Our target is a HEPN AbiU2-like domain-containing protein from Xanthomonadaceae, shown here as a sequence that may cover just one domain: MGSNKQLTRRQMKMGLYKLTLARSDFFASRKACAYMVKHVTGFDHPLYYHLYASSVVSYAKPFVNSAIGVLPSRWAKFEHRWMTDVHNDVIRARHEVIAHNDQNARKLTIVPPGAAPDDIVPMSRIGIALKLDTYYISGGLFSSLGQVCQYQIDRLNKAIDDALDELYEGRELPSESFELTLDDEL

We start from this 63-residue minibinder: MGPPEQVNVAAREIYDREGTLTRAQVEAAIRKYFPDSTAEEEIRTITSQFYGFFKEVYGDLPD

This is the structural model for those sequences.
Amino acid sequence: MGSNKQLTRRQMKMGLYKLTLARSDFFASRKACAYMVKHVTGFDHPLYYHLYASSVVSYAKPFVNSAIGVLPSRWAKFEHRWMTDVHNDVIRARHEVIAHNDQNARKLTIVPPGAAPDDIVPMSRIGIALKLDTYYISGGLFSSLGQVCQYQIDRLNKAIDDALDELYEGRELPSESFELTLDDEL
Amino acid sequence: MGPPEQVNVAAREIYDREGTLTRAQVEAAIRKYFPDSTAEEEIRTITSQFYGFFKEVYGDLPD
């Protein structure tokens, strides 16, 4: 430590809290990715954008400023270039997902009368339908994002184990479950 | 998308054909598609990572 002093218990608890929240966010992203890989064959799936948004926003959450702070920069570094590329693509895509109104990311198609409309958008009084499409990340990327999520989870598991050892190894613990609170002795 | 996507596709094909997917099959796919210069320790790590995600995708897989 810079002051040649260990972290305070409060700092160690905040660290554990940040790691645990990040792992939960990667779990959520992995779940969306896994569902997409197994069940979603194309952009026309009715839940495509919901699963896309979930996978991207959940993955990015540990890297976005918040009241608890962000993960250290080492968690954005990877052994393999393809993981770094996926990470960076998702962080960028998260920005675009939140914006919602980026015209480059959304396409409005006018479906005139007599065209074979296949969407569920109500027809207008004059028989015109509207079709809205959004383009962010290709469907093939979700298996790769799922792999990056798994990489993050695996190394977070180790870091969380280390943090738990630092906080609690050799301590007498209560027999009941307890909430992690920053200001108590546990 | 090179080797990672090739492994993901190979795993899907194995699962669709056999109804299951083993760690050894994932390792074989990684050896086939990742560069020959990939260290054995790295292959082991990548295999475990890929298989972990595939368990989430396909459910109850053997180990």

The site is mostly helical. The target's Arg30, Ala34, Val37 and Lys38 form one part, Ser143, Gln147, Gln150 and Tyr151 another, and Trp82 a third, together with the loop residues Glu79 and His80. The binder meets this surface mainly through its third helix, with help from its first.

Every structure and binding change we discuss is a computational prediction, not an observation. Each round makes one mutation in the current lead, the best binder so far, and we keep it only if it improves on that lead.

## Round 1: Phe54 to Ala

We begin in the third helix with Phe54 to Ala, and the result is expected to be a weaker binder. The phenylalanine only grazes the target's Gln147, yet with alanine the binder cannot be placed reliably. That faint contact hardly explains the loss.

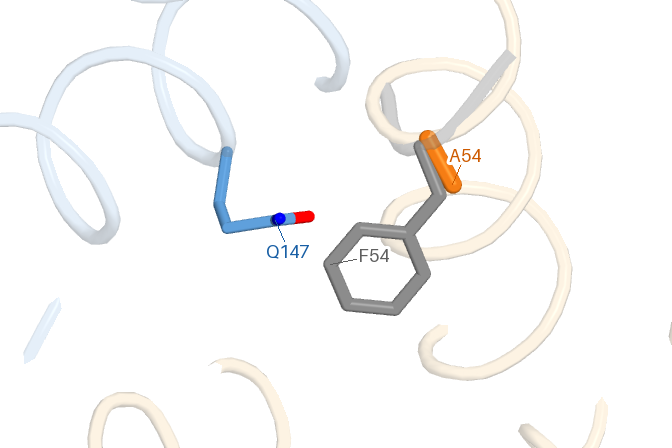
Phe54 to Ala beside the target's Gln147, with the old side chain gray, the new one orange and the target residue blue. Here and below, any dashes link polar atoms that lie close in one sampled model; the text counts only contacts that most of the models share.

## Round 2: Ile46 to Leu

Ile46 to Leu, in the same helix, is superior by the score and becomes the current lead. Both side chains rest against the target's His80. Moving the branch away from the backbone may suit the helix better, though the contacts themselves show no difference.

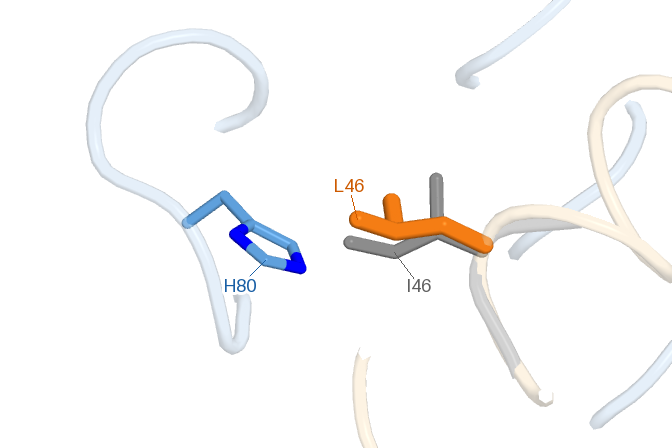
Ile46 to Leu, with the target's His80.

## Round 3: Tyr58 to Gln

With Tyr58 to Gln, the design is expected to be a much weaker binder. This third-helix tyrosine just brushes the target's Lys38, but the glutamine variant has no dependable bound arrangement. Perhaps the ring supports the binder's own structure.

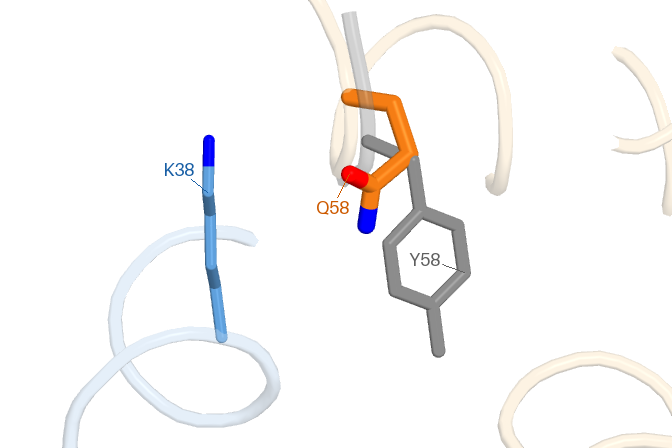
Tyr58 to Gln, near the target's Lys38.

## Round 4: Asn8 to Tyr

Over in the first helix, Asn8 to Tyr is far inferior by the score. Asparagine lies against the target's Ser143 and hydrogen-bonds to both Ser143 and Gln147. With tyrosine the docking becomes uncertain, suggesting that a bulky ring fits poorly in this polar spot.

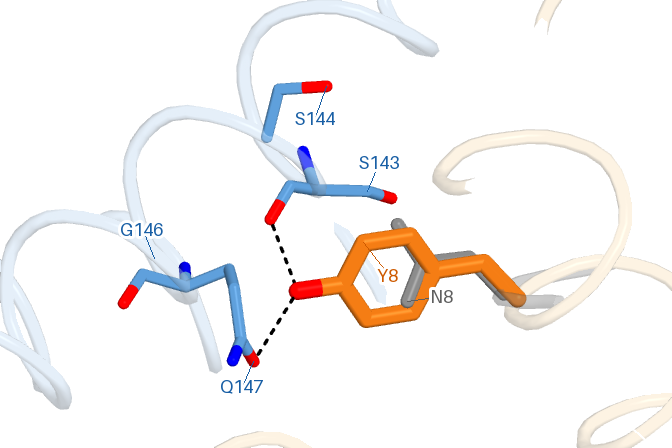
Asn8 to Tyr, with the target's Ser143, Ser144, Gly146 and Gln147.

## Round 5: Phe53 to Ser

Next comes Phe53 to Ser, and this variant is expected to be a far weaker binder. From the third helix, phenylalanine spans the target's Arg30, Cys33, Ala34 and Val37 on one side and Ser143, Gly146, Gln147 and Gln150 on the other. Serine is presumably too small to fill that space, and no convincing complex emerges.

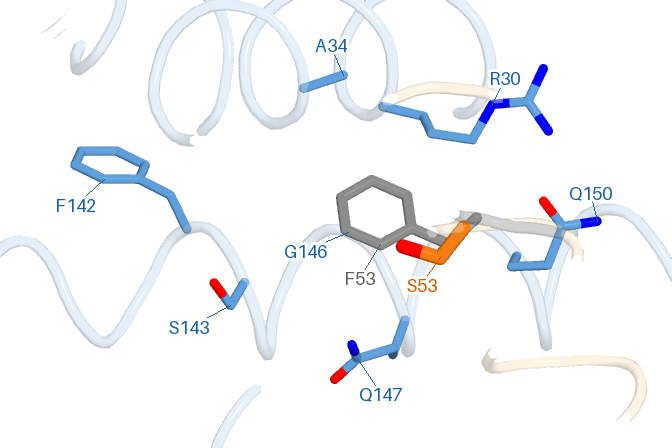
Phe53 to Ser, among target residues including Arg30, Ala34, Gly146 and Gln147.

## Round 6: Ser48 to Asn

Ser48 to Asn comes out about level by the score, so serine stays. Although the position belongs to the third helix, neither side chain makes lasting contact with the target, which probably explains the indifference.

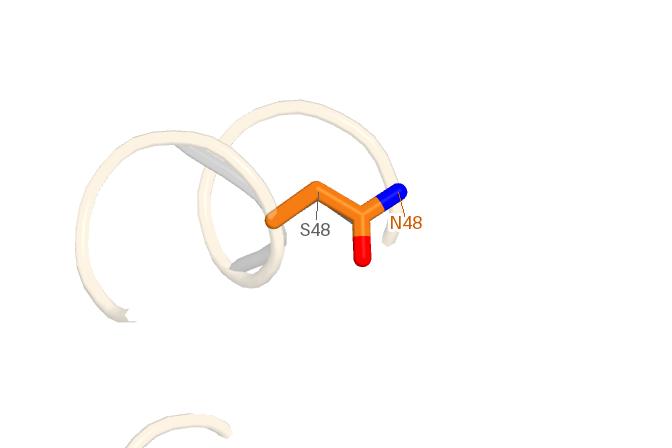
Ser48 to Asn, with no target residue close enough to draw.

## Round 7: Val57 to Ile

Further along that helix, Val57 to Ile is inferior by the score. Both residues touch the target's Ala34, Val37 and Lys38, and the binder's Glu5 now reaches the target's Gly140. The extra carbon may crowd an already snug fit, but the contacts don't settle it.

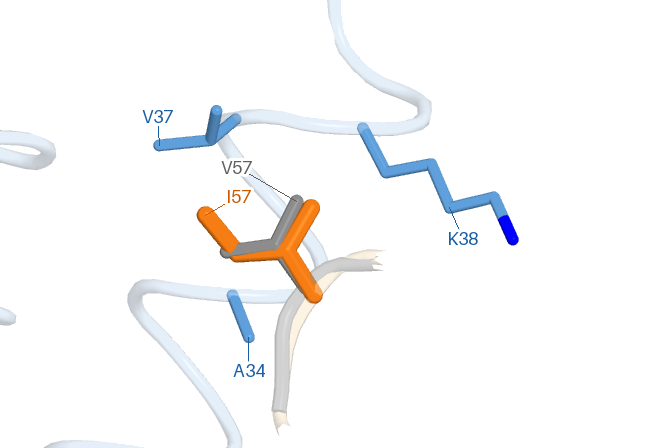
Val57 to Ile, against the target's Ala34, Val37 and Lys38.

## Round 8: Phe53 to Asn

Phe53 to Asn is far inferior by the score. The ring's broad packing, from the target's Ala34 across to Gln147, again gives way to an uncertain placement. Taken with serine, this suggests that a small polar side chain cannot replace a large nonpolar surface here.

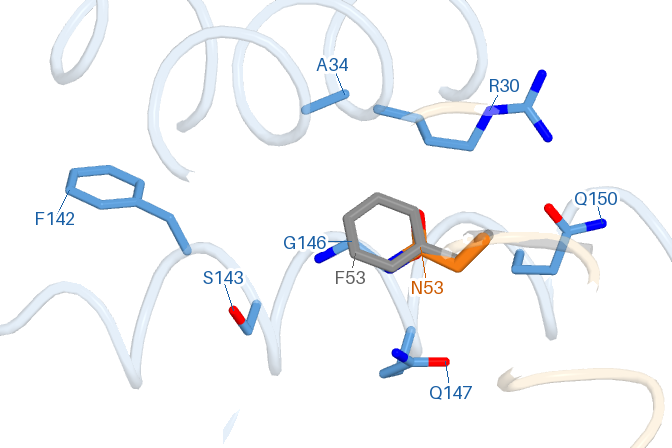
Phe53 to Asn, among target residues including Arg30, Ala34, Ser143 and Gln150.

## Round 9: Pro4 to Met

When we change Pro4 to Met, the design is expected to be a much weaker binder. Proline, early in the first helix, sits against the target's Trp82, whereas methionine leaves the complex poorly defined. A compact, rigid ring may both suit the tryptophan and steady the start of the helix.

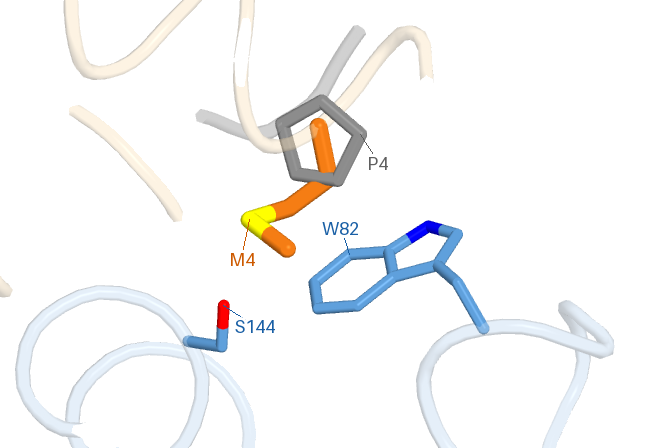
Pro4 to Met, with the target's Trp82 and Ser144.

## Round 10: Phe50 to Leu

Back in the third helix, Phe50 to Leu is inferior by the score. Phenylalanine touches the target's Trp82 and Gln147, while leucine keeps only Gln147, so the ring's reach probably matters. Elsewhere, the binder's Asn8 loses its hydrogen bond to Gln147, and its Arg12 gains one to the backbone of the target's Lys38.

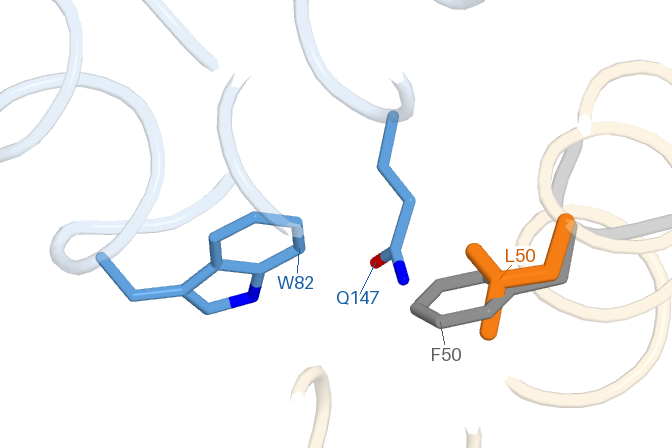
Phe50 to Leu, with the target's Trp82 and Gln147.

## Round 11: Gln49 to Val

Now we try Gln49 to Val, which is expected to give a much stronger binder and becomes the current lead. This third-helix glutamine hydrogen-bonds to the backbone and side chain of the target's Gln147 and leans on Gln150 and Tyr151. Valine simply nestles against Gln147 and Tyr151, while the binder's Phe53 loses its packing and backbone hydrogen bond with Gln150.

Notice that we give up hydrogen bonds and still come out ahead. Polar groups must shed water to enter an interface, and a compact nonpolar residue may cover this patch at less cost.

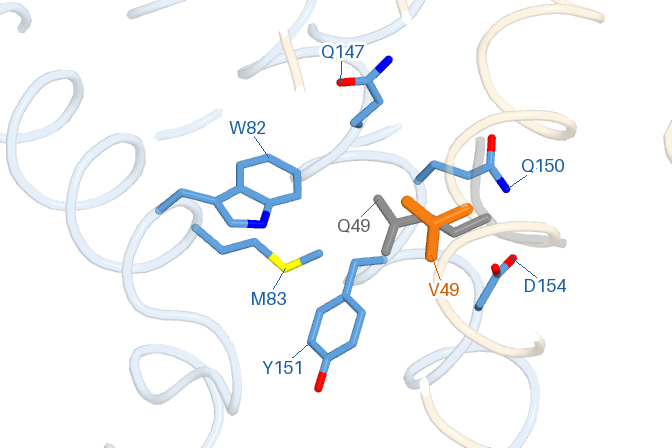
Gln49 to Val, with target residues including Gln147, Gln150 and Tyr151.

## Round 12: Phe54 to Gln

Phe54 to Gln is roughly equivalent by the score, and we keep phenylalanine. Either residue only skims the target's Gln147. The binder's Glu5 gains a hydrogen bond to the target's Ser144, the binder's Phe34 meets the target's Trp82, and the binder's Asn8 loses its bond to Gln147. In this lead, then, the ring seems dispensable; the earlier alanine may have been too small.

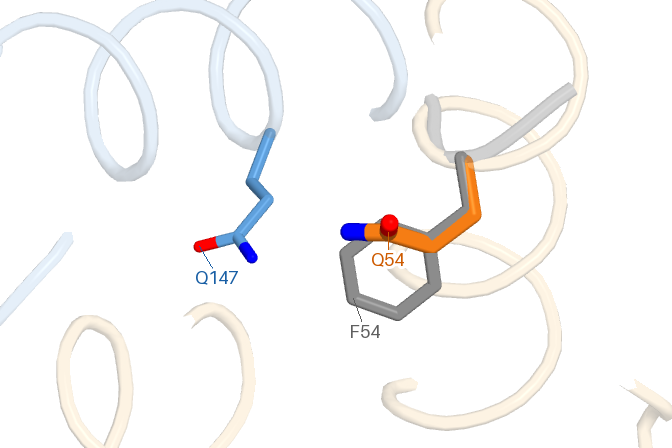
Phe54 to Gln, beside the target's Gln147.

## Round 13: Glu42 to Ser

With Glu42 to Ser in the third helix, the design is expected to be a stronger binder, and we carry it forward. Glutamate touches and hydrogen-bonds to the target's His80; serine bonds to Glu79 instead. Removing a negative charge near that acidic residue, while supplying a hydroxyl, plausibly helps.

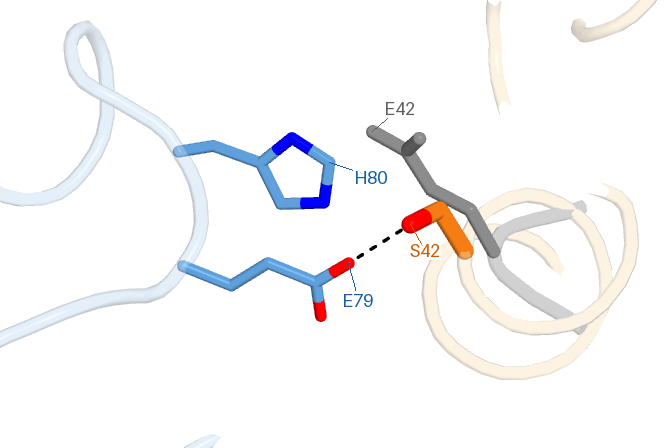
Glu42 to Ser, with the target's Glu79 and His80.

## Round 14: Leu46 to Asn

Leu46 to Asn is inferior by the score. Asparagine still touches the target's His80, but the binder's Ser42, Thr45 and Phe53 lose their respective contacts with the target's Glu79, Tyr151 and Ser143. Gains elsewhere, including the binder's Val49 meeting the target's Met83, apparently fall short. A small amide may cover the histidine less well.

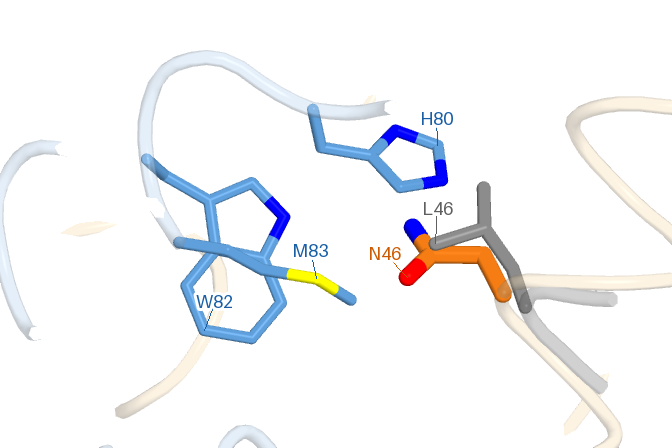
Leu46 to Asn, with the target's His80, Trp82 and Met83.

## Round 15: Glu13 to Arg

Glu13 to Arg reverses a charge in the first helix and leaves predicted binding about unchanged, so glutamate stays. Neither residue engages the target consistently. The binder's Asn8 picks up packing against the target's Ser143, without evident benefit.

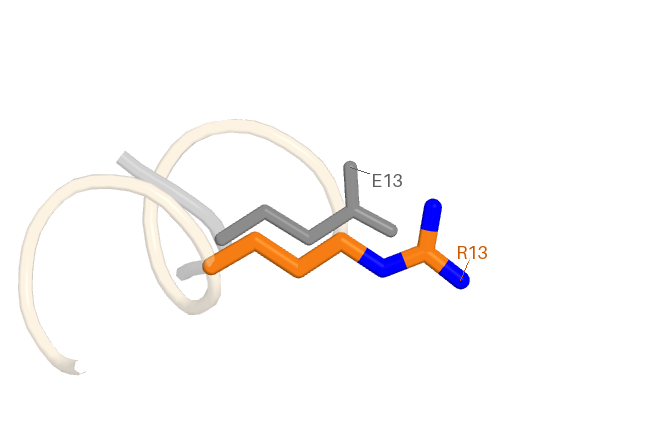
Glu13 to Arg, with no target residue near enough to show.

## Round 16: Leu46 to Arg

The Leu46 to Arg variant is expected to be a far weaker binder. Packing against the target's His80 gives way to a hydrogen bond, and the binder's Ser42, Thr45 and Phe53 lose the same contacts as with asparagine. A long, charged side chain may be costly to accommodate here.

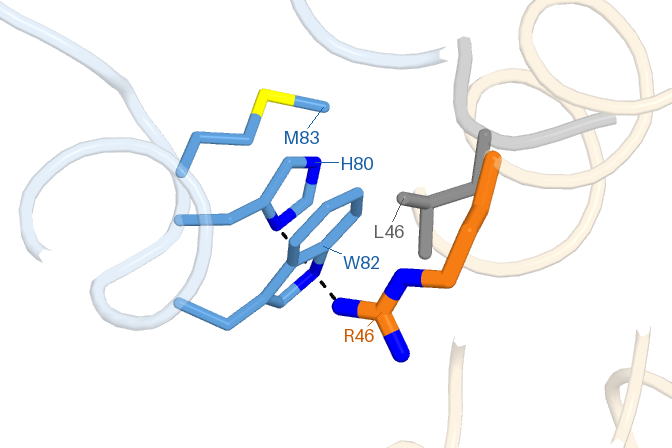
Leu46 to Arg, beside the target's His80, Trp82 and Met83.

## Round 17: Leu46 to Tyr

Leu46 to Tyr is about even by the score, so leucine remains. Tyrosine keeps the packing against the target's His80, adds a hydrogen bond to it, and reaches Trp82 and Met83. Losses may offset this: the binder's Ser42 and Phe53 let go of the target's Glu79 and Ser143, respectively. The binder's Val49 also shifts from the target's Gln147 to Gln150.

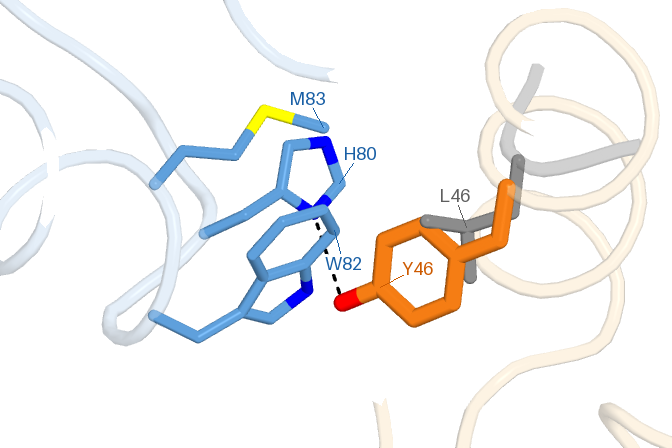
Leu46 to Tyr, near the target's His80, Trp82 and Met83.

## Round 18: Phe34 to Ile

In a binder loop, Phe34 to Ile is inferior by the score. Phenylalanine rests on the target's Trp82, while isoleucine finds no stable partner on the target. The shorter, branched side chain probably cannot reach the tryptophan.

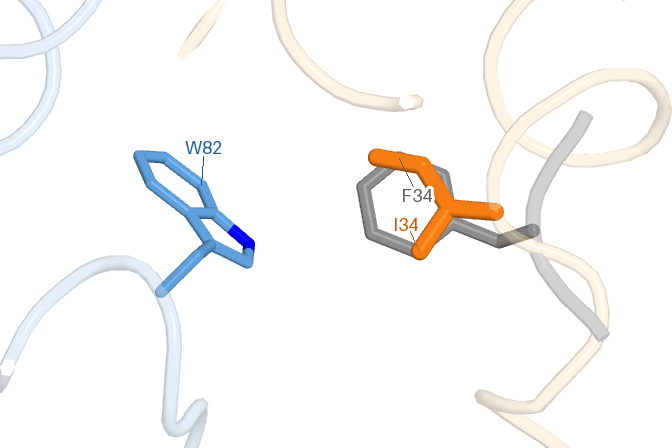
Phe34 to Ile, with the target's Trp82.

## What the predictions favor

Our best design combines Ile46 to Leu, Gln49 to Val and Glu42 to Ser, and is expected to be a much stronger binder than the start, with a confidently modelled interface. Here is its sequence: MGPPEQVNVAAREIYDREGTLTRAQVEAAIRKYFPDSTAEESIRTLTSVFYGFFKEVYGDLPD

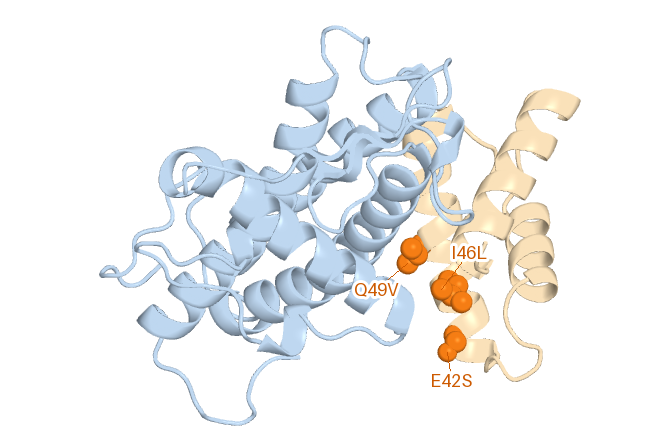
The whole final complex, with the target pale blue, the binder pale orange and side chains that differ from the start as orange spheres.

So what does this target want? The predictions favor a binder with Phe53 spanning the target's helices, and with the rings of Pro4, Phe34 and Phe50 gathered around the target's Trp82. They favor compact valines at binder positions 49 and 57, and leucine or tyrosine at 46, against the target's His80. Small polar residues suit binder positions 8 and 42, bonding to the target's Gln147 and Glu79. The binder's Arg12 also bonds to the target's backbone, and its Glu56 forms salt bridges with the target's Arg30 and Lys31, though no round tests either.

The predictions argue against small polar residues at binder position 53, asparagine or arginine at 46, extra bulk at 8 or 57, and giving up the rings around Trp82. They also disfavor alanine at 54 and glutamine at 58, even though both positions have only glancing contact with the target.